# Reading a Nanobody Interface, One Mutation at a Time

The target is a DUF1801 domain-containing protein from Bacteroidota; "DUF" marks a domain of unknown function. The binder is a nanobody, a single antibody domain that meets its target mainly through three loops, CDR1, CDR2 and CDR3. Structures and effects alike are computed by a prediction model, and nothing here has been tested at the bench.

Target sequence: MASSKPQTIDDYMAAFPQSTQQAMQVVRDTIHSALPGLEETISYAIPAFKSKGKCLVYFAGYKTHVGMYPVPTAHPALSKAYEGYKTSGKGAVQFPLNKKMPVALIKKTVKLMYVEQLQKLKG

Starting nanobody: QVQLQESGGGLVQAGGSLRLSCAASGHIDDVNAMGWFRQAPGKEREFVGAIRLIPGSTSYADSVKDRFTISRDNAKNTVYLEMNNLKPEDTAVYYCAAGWTASEFFSDPSDINYWGQGTQVTVSS

Predicted starting complex, target first:
């Protein structure tokens, strides 16, 4: 029998090992702290945060990391900070589960993503 | 509901190449992965490879690693299977699959929410 799509971020995270849930919870809380008022949703069956009717940022659990997308890792304000992380060139970043989630970097990242989204909407 | 339509199957000589397509329609945001399984006569349906729709990462069965490549056209909701250096043992009906999984990728046919009708690939010696 195939599993159903999760309806909430809590439902999504509950399917993972406890350590992965804890890491994802840090990422989730960090995004809320950085950008109060974002709406939680599930899109493509993974966690997402919406701003002005569009998904701003996604995150997902994996065996050895938490993924976050779409991160502008080439942006001059971020590029040095992300040199120590695996990235895909398509805006995917991997935060290893064997290290602390980089709260300050995540905050800086999602705030920049929000500013860029606002600029595109004016655009 | 998600509907899956495969195309591109056929007969090919050993060592040759073939590209399969799977067009997805319907409520595509209900799934987090798409992929390919295959079934040879007298065998169980087996995993070939998958792609996560966000962010586009891929995974493959060991038997096809380095010969097969999965890609996606985001604009068309279409997933491709590029098969190179084909061997007679690759002969099978290839099924497109889509679903949701908490693990990284599908590996078991019982975890699939939606199947295509299948397309035959025959590799002659």
């Amino acid at each position: 029998m195939a599993s159903s799509k999760p309806q909430t971020i809590d439902d999504y995270m509950a399917a993972f090992p406890q350590s992965t849930q804890q890491a994802m919870q840090v990422v989730r809380d960090t995004i809320h702290s950085a950008l109060p008022g974002l709406e939680e949703t599930i899109s493509y069956a993974i966690p997402a945060f919406k701003s002005k009717g569009k998904c701003l940022v996604y995150f997902a659990g994996y065996k050895t990391h938490v993924g976050m997308y779409p991160v502008p890792t080439a942006h001059p304000a971020l590029s040095k900070a992300y040199e120590g992380y695996k990235t895909s060139g398509k805006g995917a970043v991997q935060f290893p589960l064997n290290k602390k989630m980089p709260v300050a970097l995540i905050k800086k990242t999602v705030k920049l993503m929000y500013v860029e989204q606002l600029q595109k909407l004016k655009g | 509901q998600v509907q899956l339509q495969e195309s591109g199957g056929g007969l090919v000589q050993a060592g040759g190449s073939l590209r399969l397509s799977c067009a997805a329609s319907g409520h595509i945001d209900d799934v987090n992965a798409m992929g390919w399984f295959r079934q040879a006569p007298g065998k169980e349906r087996e995993f070939v490879g998958a792609i996560r729709l966000i962010p586009g990462s891929t995974s493959y069965a060991d038997s096809v690693k380095d010969r097969f490549t999965i890609s996606r056209d985001n604009a068309k909701n279409t997933v491709y299977l590029e098969m190179n250096n084909l061997k007679p043992e690759d002969t099978a009906v290839y099924y497109c699959a889509a679903g949701w999984t908490a693990s990284e990728f599908f590996s078991d046919p019982s975890d699939i929410n939606y199947w295509g009708q299948g397309t035959q690939v025959t590799v002659s010696s």

Residues are numbered sequentially along each chain, not by an antibody scheme. Mutations are always in the nanobody.

The target site combines strand residues, among them Ile46, Tyr58 and Tyr69, with loops carrying Lys5, Tyr44, Ala45, Tyr62, Lys63 and Lys90. It is therefore rich in aromatic rings and dotted with positive charge. In the starting model, CDR1 places Asp30 in a salt bridge with the target's Lys5, while the backbone of Asp29 hydrogen-bonds to the backbone of Tyr44 and Ala45. CDR2 sets Ile54 among Tyr44, Ile46, Tyr58 and Tyr69, with Leu53 against Tyr44 and Pro55 against Tyr69 and Ala92. From CDR3, Trp100 reaches Ser3, Lys5, Pro6 and Ala45.

Each trial changes the template, meaning the best design so far. A mutation that raises computed binding joins the template; otherwise the template stays as it was.

## Trial 1: Glu104Asp

Computed binding goes up, and Asp104 enters the template. This CDR3 position faces the target's Tyr62. The original glutamate rests against that ring; the shorter aspartate does so too, and also touches Lys63 and hydrogen-bonds to its backbone through its side chain. Elsewhere, a backbone hydrogen bond between Ser110 and the target's Ala2 disappears. The likely reason for the gain is that the shorter acid suits the space beside Tyr62 and Lys63.

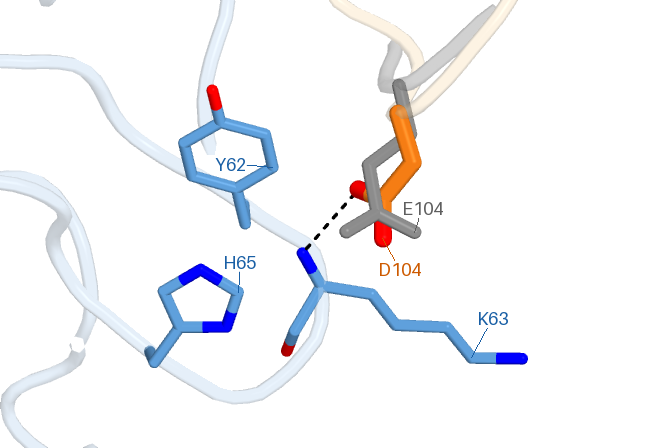
Close-up of Glu104Asp with the target's Tyr62, Lys63 and His65; the old side chain is gray, the new one orange and the target's residues blue. Throughout, dashed lines are the polar contacts of just the one model drawn; the text follows the consensus of the predictions, so the two can differ.

## Trial 2: Asp104Gly

With glycine at the same CDR3 position, computed binding goes down, so Asp104 stays. Aspartate was touching the target's Tyr62 and Lys63 and bonding to the Lys63 backbone; glycine has no steady target contact. Trp100 shifts its hydrogen bonding from the backbone of Ala45 to that of Ser3 and Ser4, which evidently does not make up the difference. The drop probably reflects the loss of a polar, acidic side chain next to a lysine.

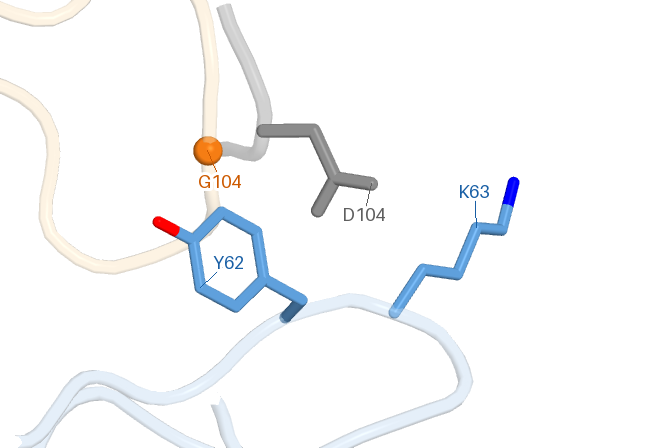
Close-up of Asp104Gly with the target's Tyr62 and Lys63.

## Trial 3: Asn32Phe

Computed binding falls here as well, and the template keeps Asn32. In CDR1, the asparagine sits against the target's Ala45. Phenylalanine reaches Ile46 and Tyr62 instead, greasy and aromatic partners that look inviting on paper. Yet its neighbors suffer: Asp29 loses its backbone hydrogen bond with Ala45, and Trp100 loses both its contact with Ala45 and its hydrogen bond to that residue's backbone. A plausible reading is that the large ring takes up room the surrounding contacts need.

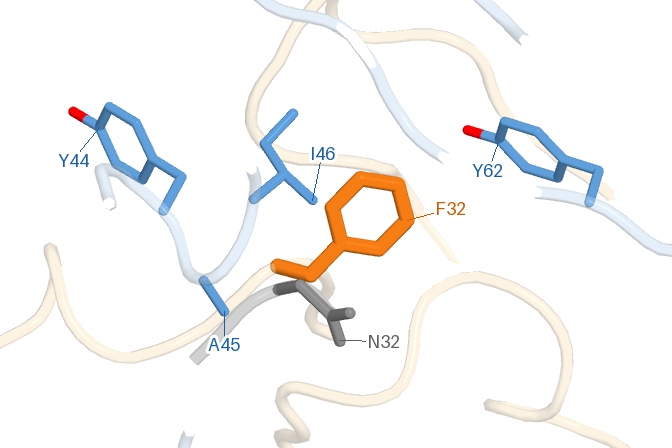
Close-up of Asn32Phe with the target's Tyr44, Ala45, Ile46 and Tyr62.

## Trial 4: Thr101Gly

This mutation sends computed binding up, and Gly101 joins the template. Position 101 lies in CDR3 beside Trp100, but neither threonine nor glycine makes a steady contact with the target. The changes are nearby: Trp100 now touches Ser4 but gives up its contact and hydrogen bond at Ala45, and Asn113 loses its hydrogen bond to the backbone of Ser3. On balance more contacts are lost than gained, so they do not explain the improvement.

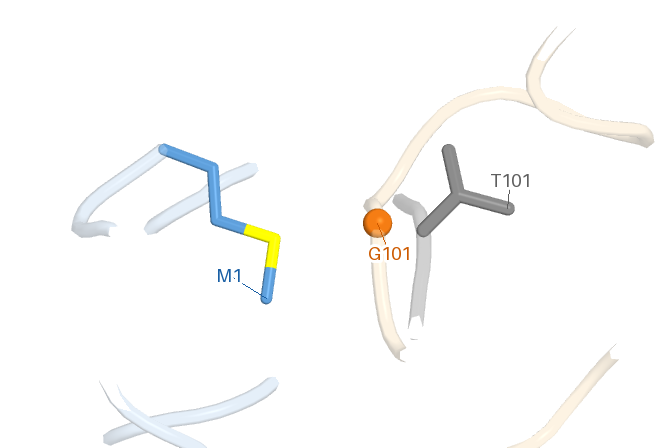
Close-up of Thr101Gly with the target's Met1.

## Trial 5: Leu53Phe

Down goes computed binding, and by a large margin; Leu53 remains. This CDR2 leucine lies against the ring of the target's Tyr44. Phenylalanine touches the same tyrosine, and Trp100 even regains contact with Ala45, so the contact list does not account for so steep a fall. Size is one possible cause, since phenylalanine is bulkier than leucine and may be harder to accommodate here.

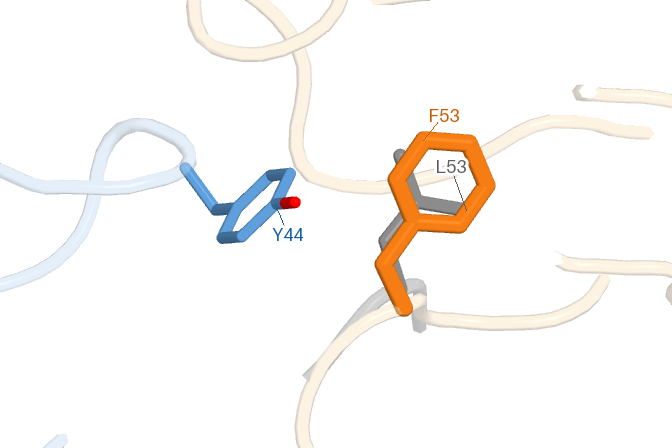
Close-up of Leu53Phe with the target's Tyr44.

## Trial 6: Asp29Trp

Computed binding drops sharply, leaving Asp29 in place. In the template, this CDR1 residue rests against the target's Tyr44 while its backbone hydrogen-bonds to Tyr44 and Ala45. With tryptophan, the model cannot settle on a reliable placement for the nanobody, so no new contacts can be read with trust. Replacing a small acid with the largest natural side chain probably asks for more room than this tight spot offers.

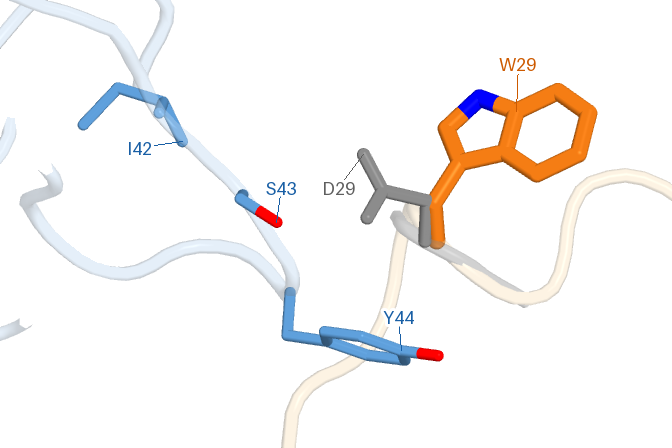
Close-up of Asp29Trp, laid onto the earlier design's pose, with the target's Ile42, Ser43 and Tyr44.

## Trial 7: Asp30Glu

Computed binding holds about level, and the template keeps Asp30. The CDR1 aspartate forms a salt bridge with the target's Lys5, and glutamate forms the same one, with the same contact. Both carry a negative charge, and the extra length of glutamate seems to matter little opposite this lysine.

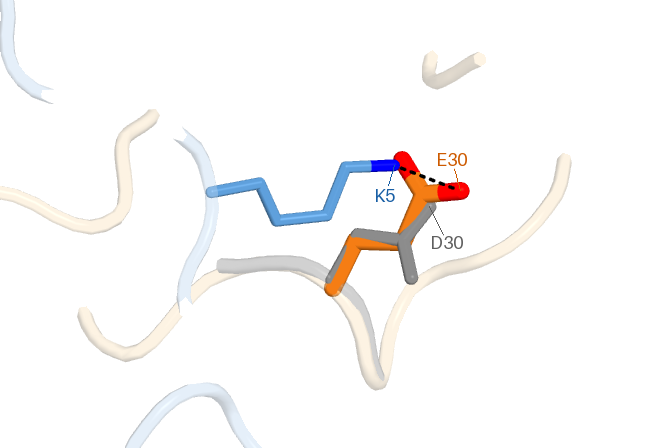
Close-up of Asp30Glu with the target's Lys5.

## Trial 8: Arg52Glu

Here computed binding goes up, so Glu52 becomes part of the template. The CDR2 arginine lay against the target's Tyr62; glutamate keeps that contact and adds a hydrogen bond to the tyrosine. Two further bonds appear in the same loop: the backbone of Pro55 pairs with the backbone of Lys90, and the side chain of Ser57 bonds to Ser88. The added polar contact with Tyr62 offers a reasonable explanation, though the new bonds nearby may contribute too.

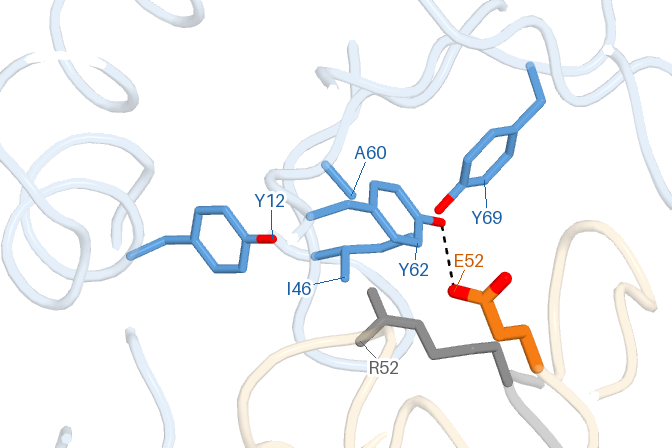
Close-up of Arg52Glu with the target's Tyr12, Ile46, Ala60, Tyr62 and Tyr69.

## Trial 9: Ser57Asp

Aspartate at this CDR2 position takes computed binding down, and Ser57 stays. The new side chain keeps the hydrogen bond to the target's Ser88 and gains contact with Lys90, a partner of opposite charge. What goes missing is around it: the backbone bond between Pro55 and Lys90, the hydrogen bond from Trp100 to the Ser4 backbone, and the contact of Asp29 with Tyr44. The favorable charge pairing apparently does not offset this disturbance.

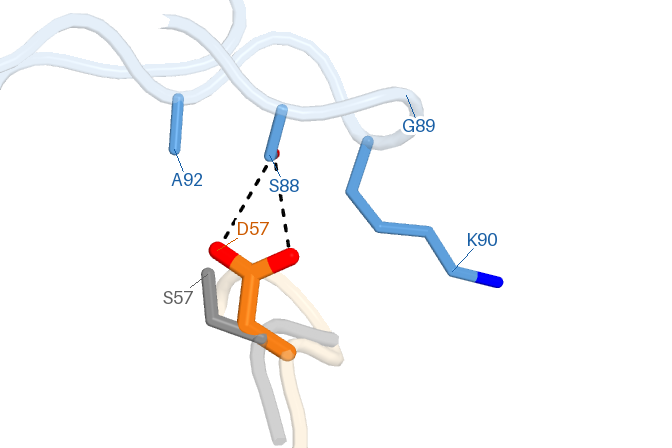
Close-up of Ser57Asp with the target's Ser88, Gly89, Lys90 and Ala92.

## Trial 10: Ile28Phe

A large fall in computed binding follows, and Ile28 is retained. This residue sits at the edge of CDR1, where isoleucine only brushes the target's Tyr44. Phenylalanine makes no steady contact at all, and neighboring Asp29 loses its own contact with Tyr44. These losses look too small to explain the size of the fall; the greater bulk of the ring may disturb the loop, but the contacts do not prove it.

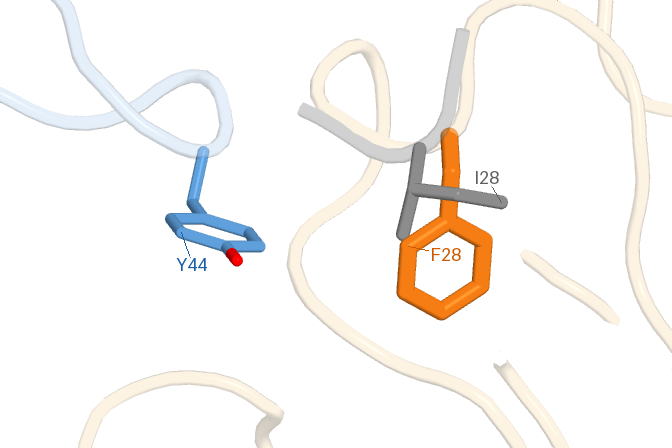
Close-up of Ile28Phe with the target's Tyr44.

## Trial 11: Leu53Gly

Computed binding goes down a long way, and once more Leu53 stays. Trial 5 enlarged this CDR2 side chain; this one removes it. Leucine's firm contact with the target's Tyr44 shrinks to a graze. Asn32 swaps Ile46 for Tyr44, Asp29 leaves Tyr44, and Pro55 loses its backbone bond with Lys90, while Trp100 and Ala102 pick up contacts with Ser3 and Tyr62. Losing a greasy side chain beside an aromatic ring is the simplest explanation.

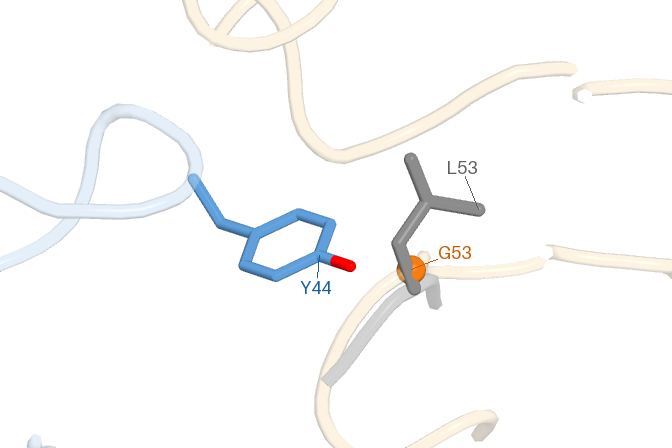
Close-up of Leu53Gly with the target's Tyr44.

## Trial 12: Ser57Lys

Lysine makes computed binding plunge, so the template retains Ser57. The CDR2 serine's hydrogen bond to the target's Ser88 is gone, and the long new side chain has only fleeting contact with Tyr62, His65 and Gln94. Ala102 and Phe105 gain contact with Tyr62, and Phe105 also with Phe16, without rescuing the result. Aspartate, which kept the Ser88 bond, fell less far, so loss of that bond may be part of the cost, along with the lysine's size.

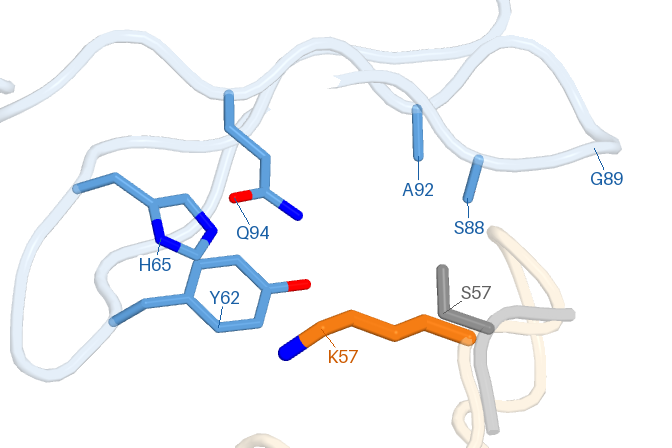
Close-up of Ser57Lys with the target's Tyr62, His65, Ser88, Gly89, Ala92 and Gln94.

## Trial 13: Asp111Asn

Computed binding barely moves, and Asp111 stays in the template. Near the end of CDR3, neither aspartate nor asparagine has a steady contact with the target. The two are similar in size, and removing the charge probably costs little where no partner is close enough to feel it.

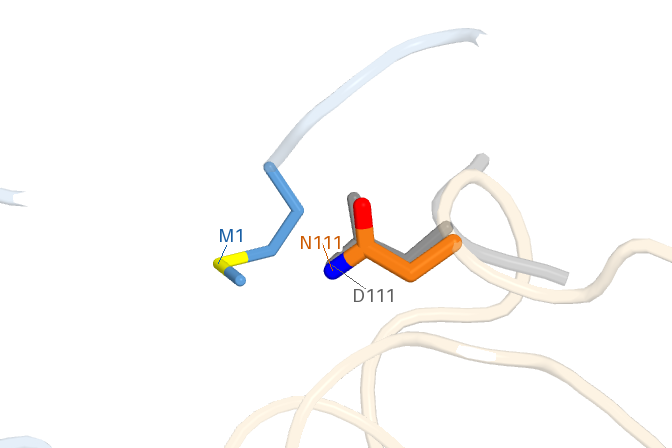
Close-up of Asp111Asn with the target's Met1.

## Trial 14: Pro55Arg

Computed binding collapses, and Pro55 is kept. In CDR2, the proline nestles against the target's Tyr69 and Ala92, and its backbone bonds to that of Lys90. The arginine variant gives no dependable placement, so its contacts cannot be interpreted. A long, positively charged side chain is likely a poor replacement for a compact, greasy one, particularly near a lysine.

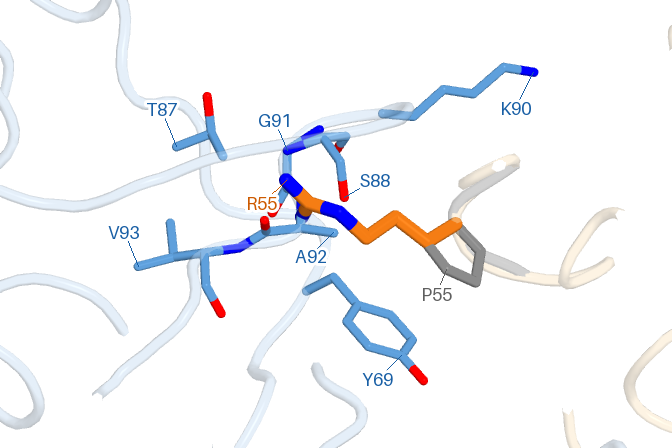
Close-up of Pro55Arg, laid onto the earlier design's pose, with the target's Tyr69, Thr87, Ser88, Lys90, Gly91, Ala92 and Val93.

## Trial 15: Ser103Gly

Little changes in computed binding, and the template keeps Ser103. The CDR3 serine rests against the target's Tyr62. Glycine gives up that contact, but its backbone hydrogen-bonds to the backbone of Gly61. One modest interaction seems to stand in for another.

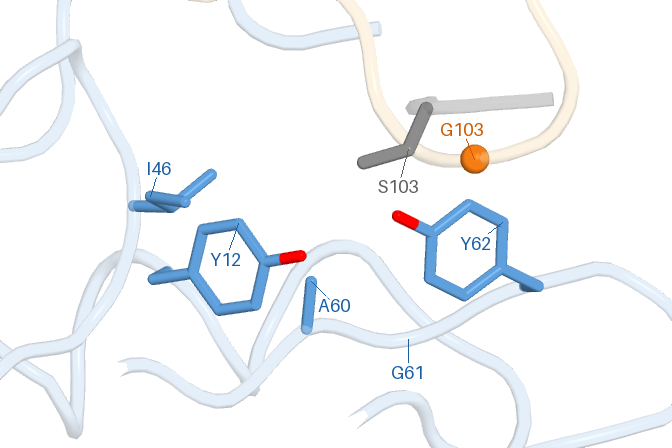
Close-up of Ser103Gly with the target's Tyr12, Ile46, Ala60, Gly61 and Tyr62.

## Trial 16: Asp29Tyr

Tyrosine in CDR1 costs a great deal of computed binding, and Asp29 remains. On paper the local contacts survive: the residue still touches the target's Tyr44, and its backbone bonds to both Tyr44 and Ala45, where aspartate bonded only to Tyr44. However, the nanobody's whole placement shifts. As with tryptophan in trial 6, a bulky aromatic side chain is probably too large for this position.

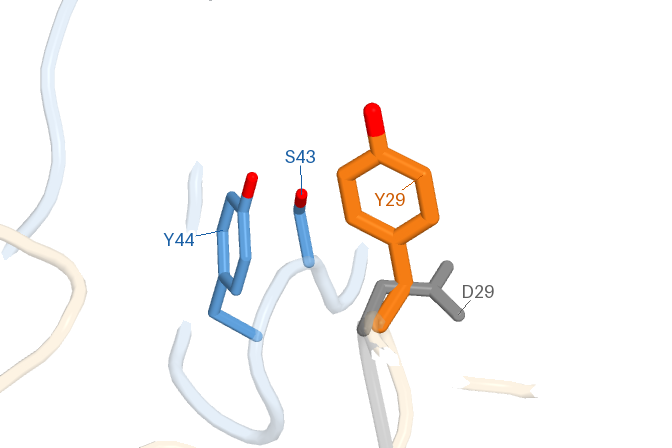
Close-up of Asp29Tyr with the target's Ser43 and Tyr44.

## Trial 17: Pro55Val

Computed binding goes down heavily, and Pro55 stays. Valine is greasy and compact, and touches more of the target than proline did: Tyr69, Pro70, Lys90, Gly91 and Ala92. But the backbone bond with Lys90 is lost, as is the bond between Glu52 and Tyr62, and Asn32 moves from Ile46 to Tyr44. The broken hydrogen bonds are a likely part of the cost, and the case shows that a longer contact list need not mean stronger predicted binding.

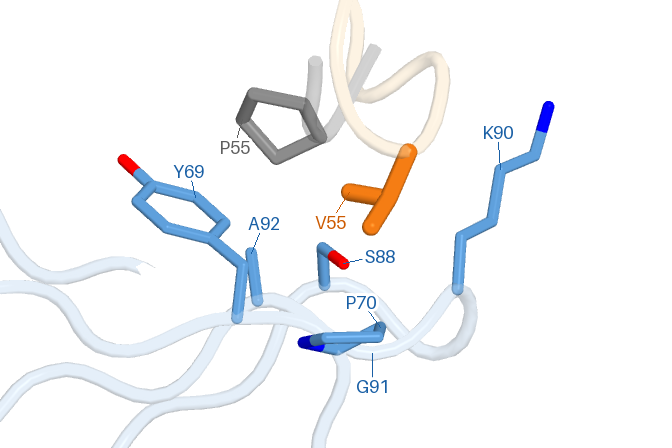
Close-up of Pro55Val with the target's Tyr69, Pro70, Ser88, Lys90, Gly91 and Ala92.

## The Final Design

The overall best is the template from trial 8, carrying Glu104Asp + Thr101Gly + Arg52Glu. Its computed binding is far above that of the starting nanobody, and its interface is predicted with confidence.

Final nanobody: QVQLQESGGGLVQAGGSLRLSCAASGHIDDVNAMGWFRQAPGKEREFVGAIELIPGSTSYADSVKDRFTISRDNAKNTVYLEMNNLKPEDTAVYYCAAGWGASDFFSDPSDINYWGQGTQVTVSS

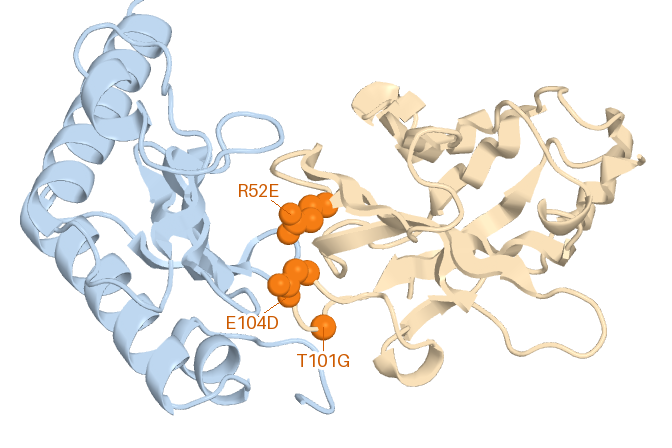
The whole final complex, with the target pale blue, the binder pale orange and the side chains that differ from the start shown as orange spheres.

## What This Target Wants from a Binder

The predictions favor a CDR2 that is compact and greasy at its tip. Leucine at 53 suits the target's Tyr44 better than either a larger ring or no side chain, and proline at 55 outperforms both arginine and valine. Ile54 lies among Tyr44, Ile46, Tyr58 and Tyr69, which suggests an important role, although it was never varied. At 57, small, uncharged serine does better than aspartate or lysine.

Acids suit several places around this site. Position 30 accepts aspartate or glutamate opposite Lys5. Position 104 favors aspartate near Tyr62 and Lys63, with glutamate weaker and glycine weaker than aspartate. At 52, glutamate beats arginine beside Tyr62. Charge alone is no guarantee, as aspartate at 57 shows.

In CDR1, the predictions advise against bulky aromatics: phenylalanine at 28 or 32, and tryptophan or tyrosine at 29, all lower computed binding. In CDR3, Trp100 makes many contacts but was not tested by mutation. Positions 103 and 111 tolerate the single changes tried, while glycine at 101 helps for reasons the contacts leave open. The broader lesson is to judge a mutation by what it does to its neighbors as well as by the contacts it makes itself.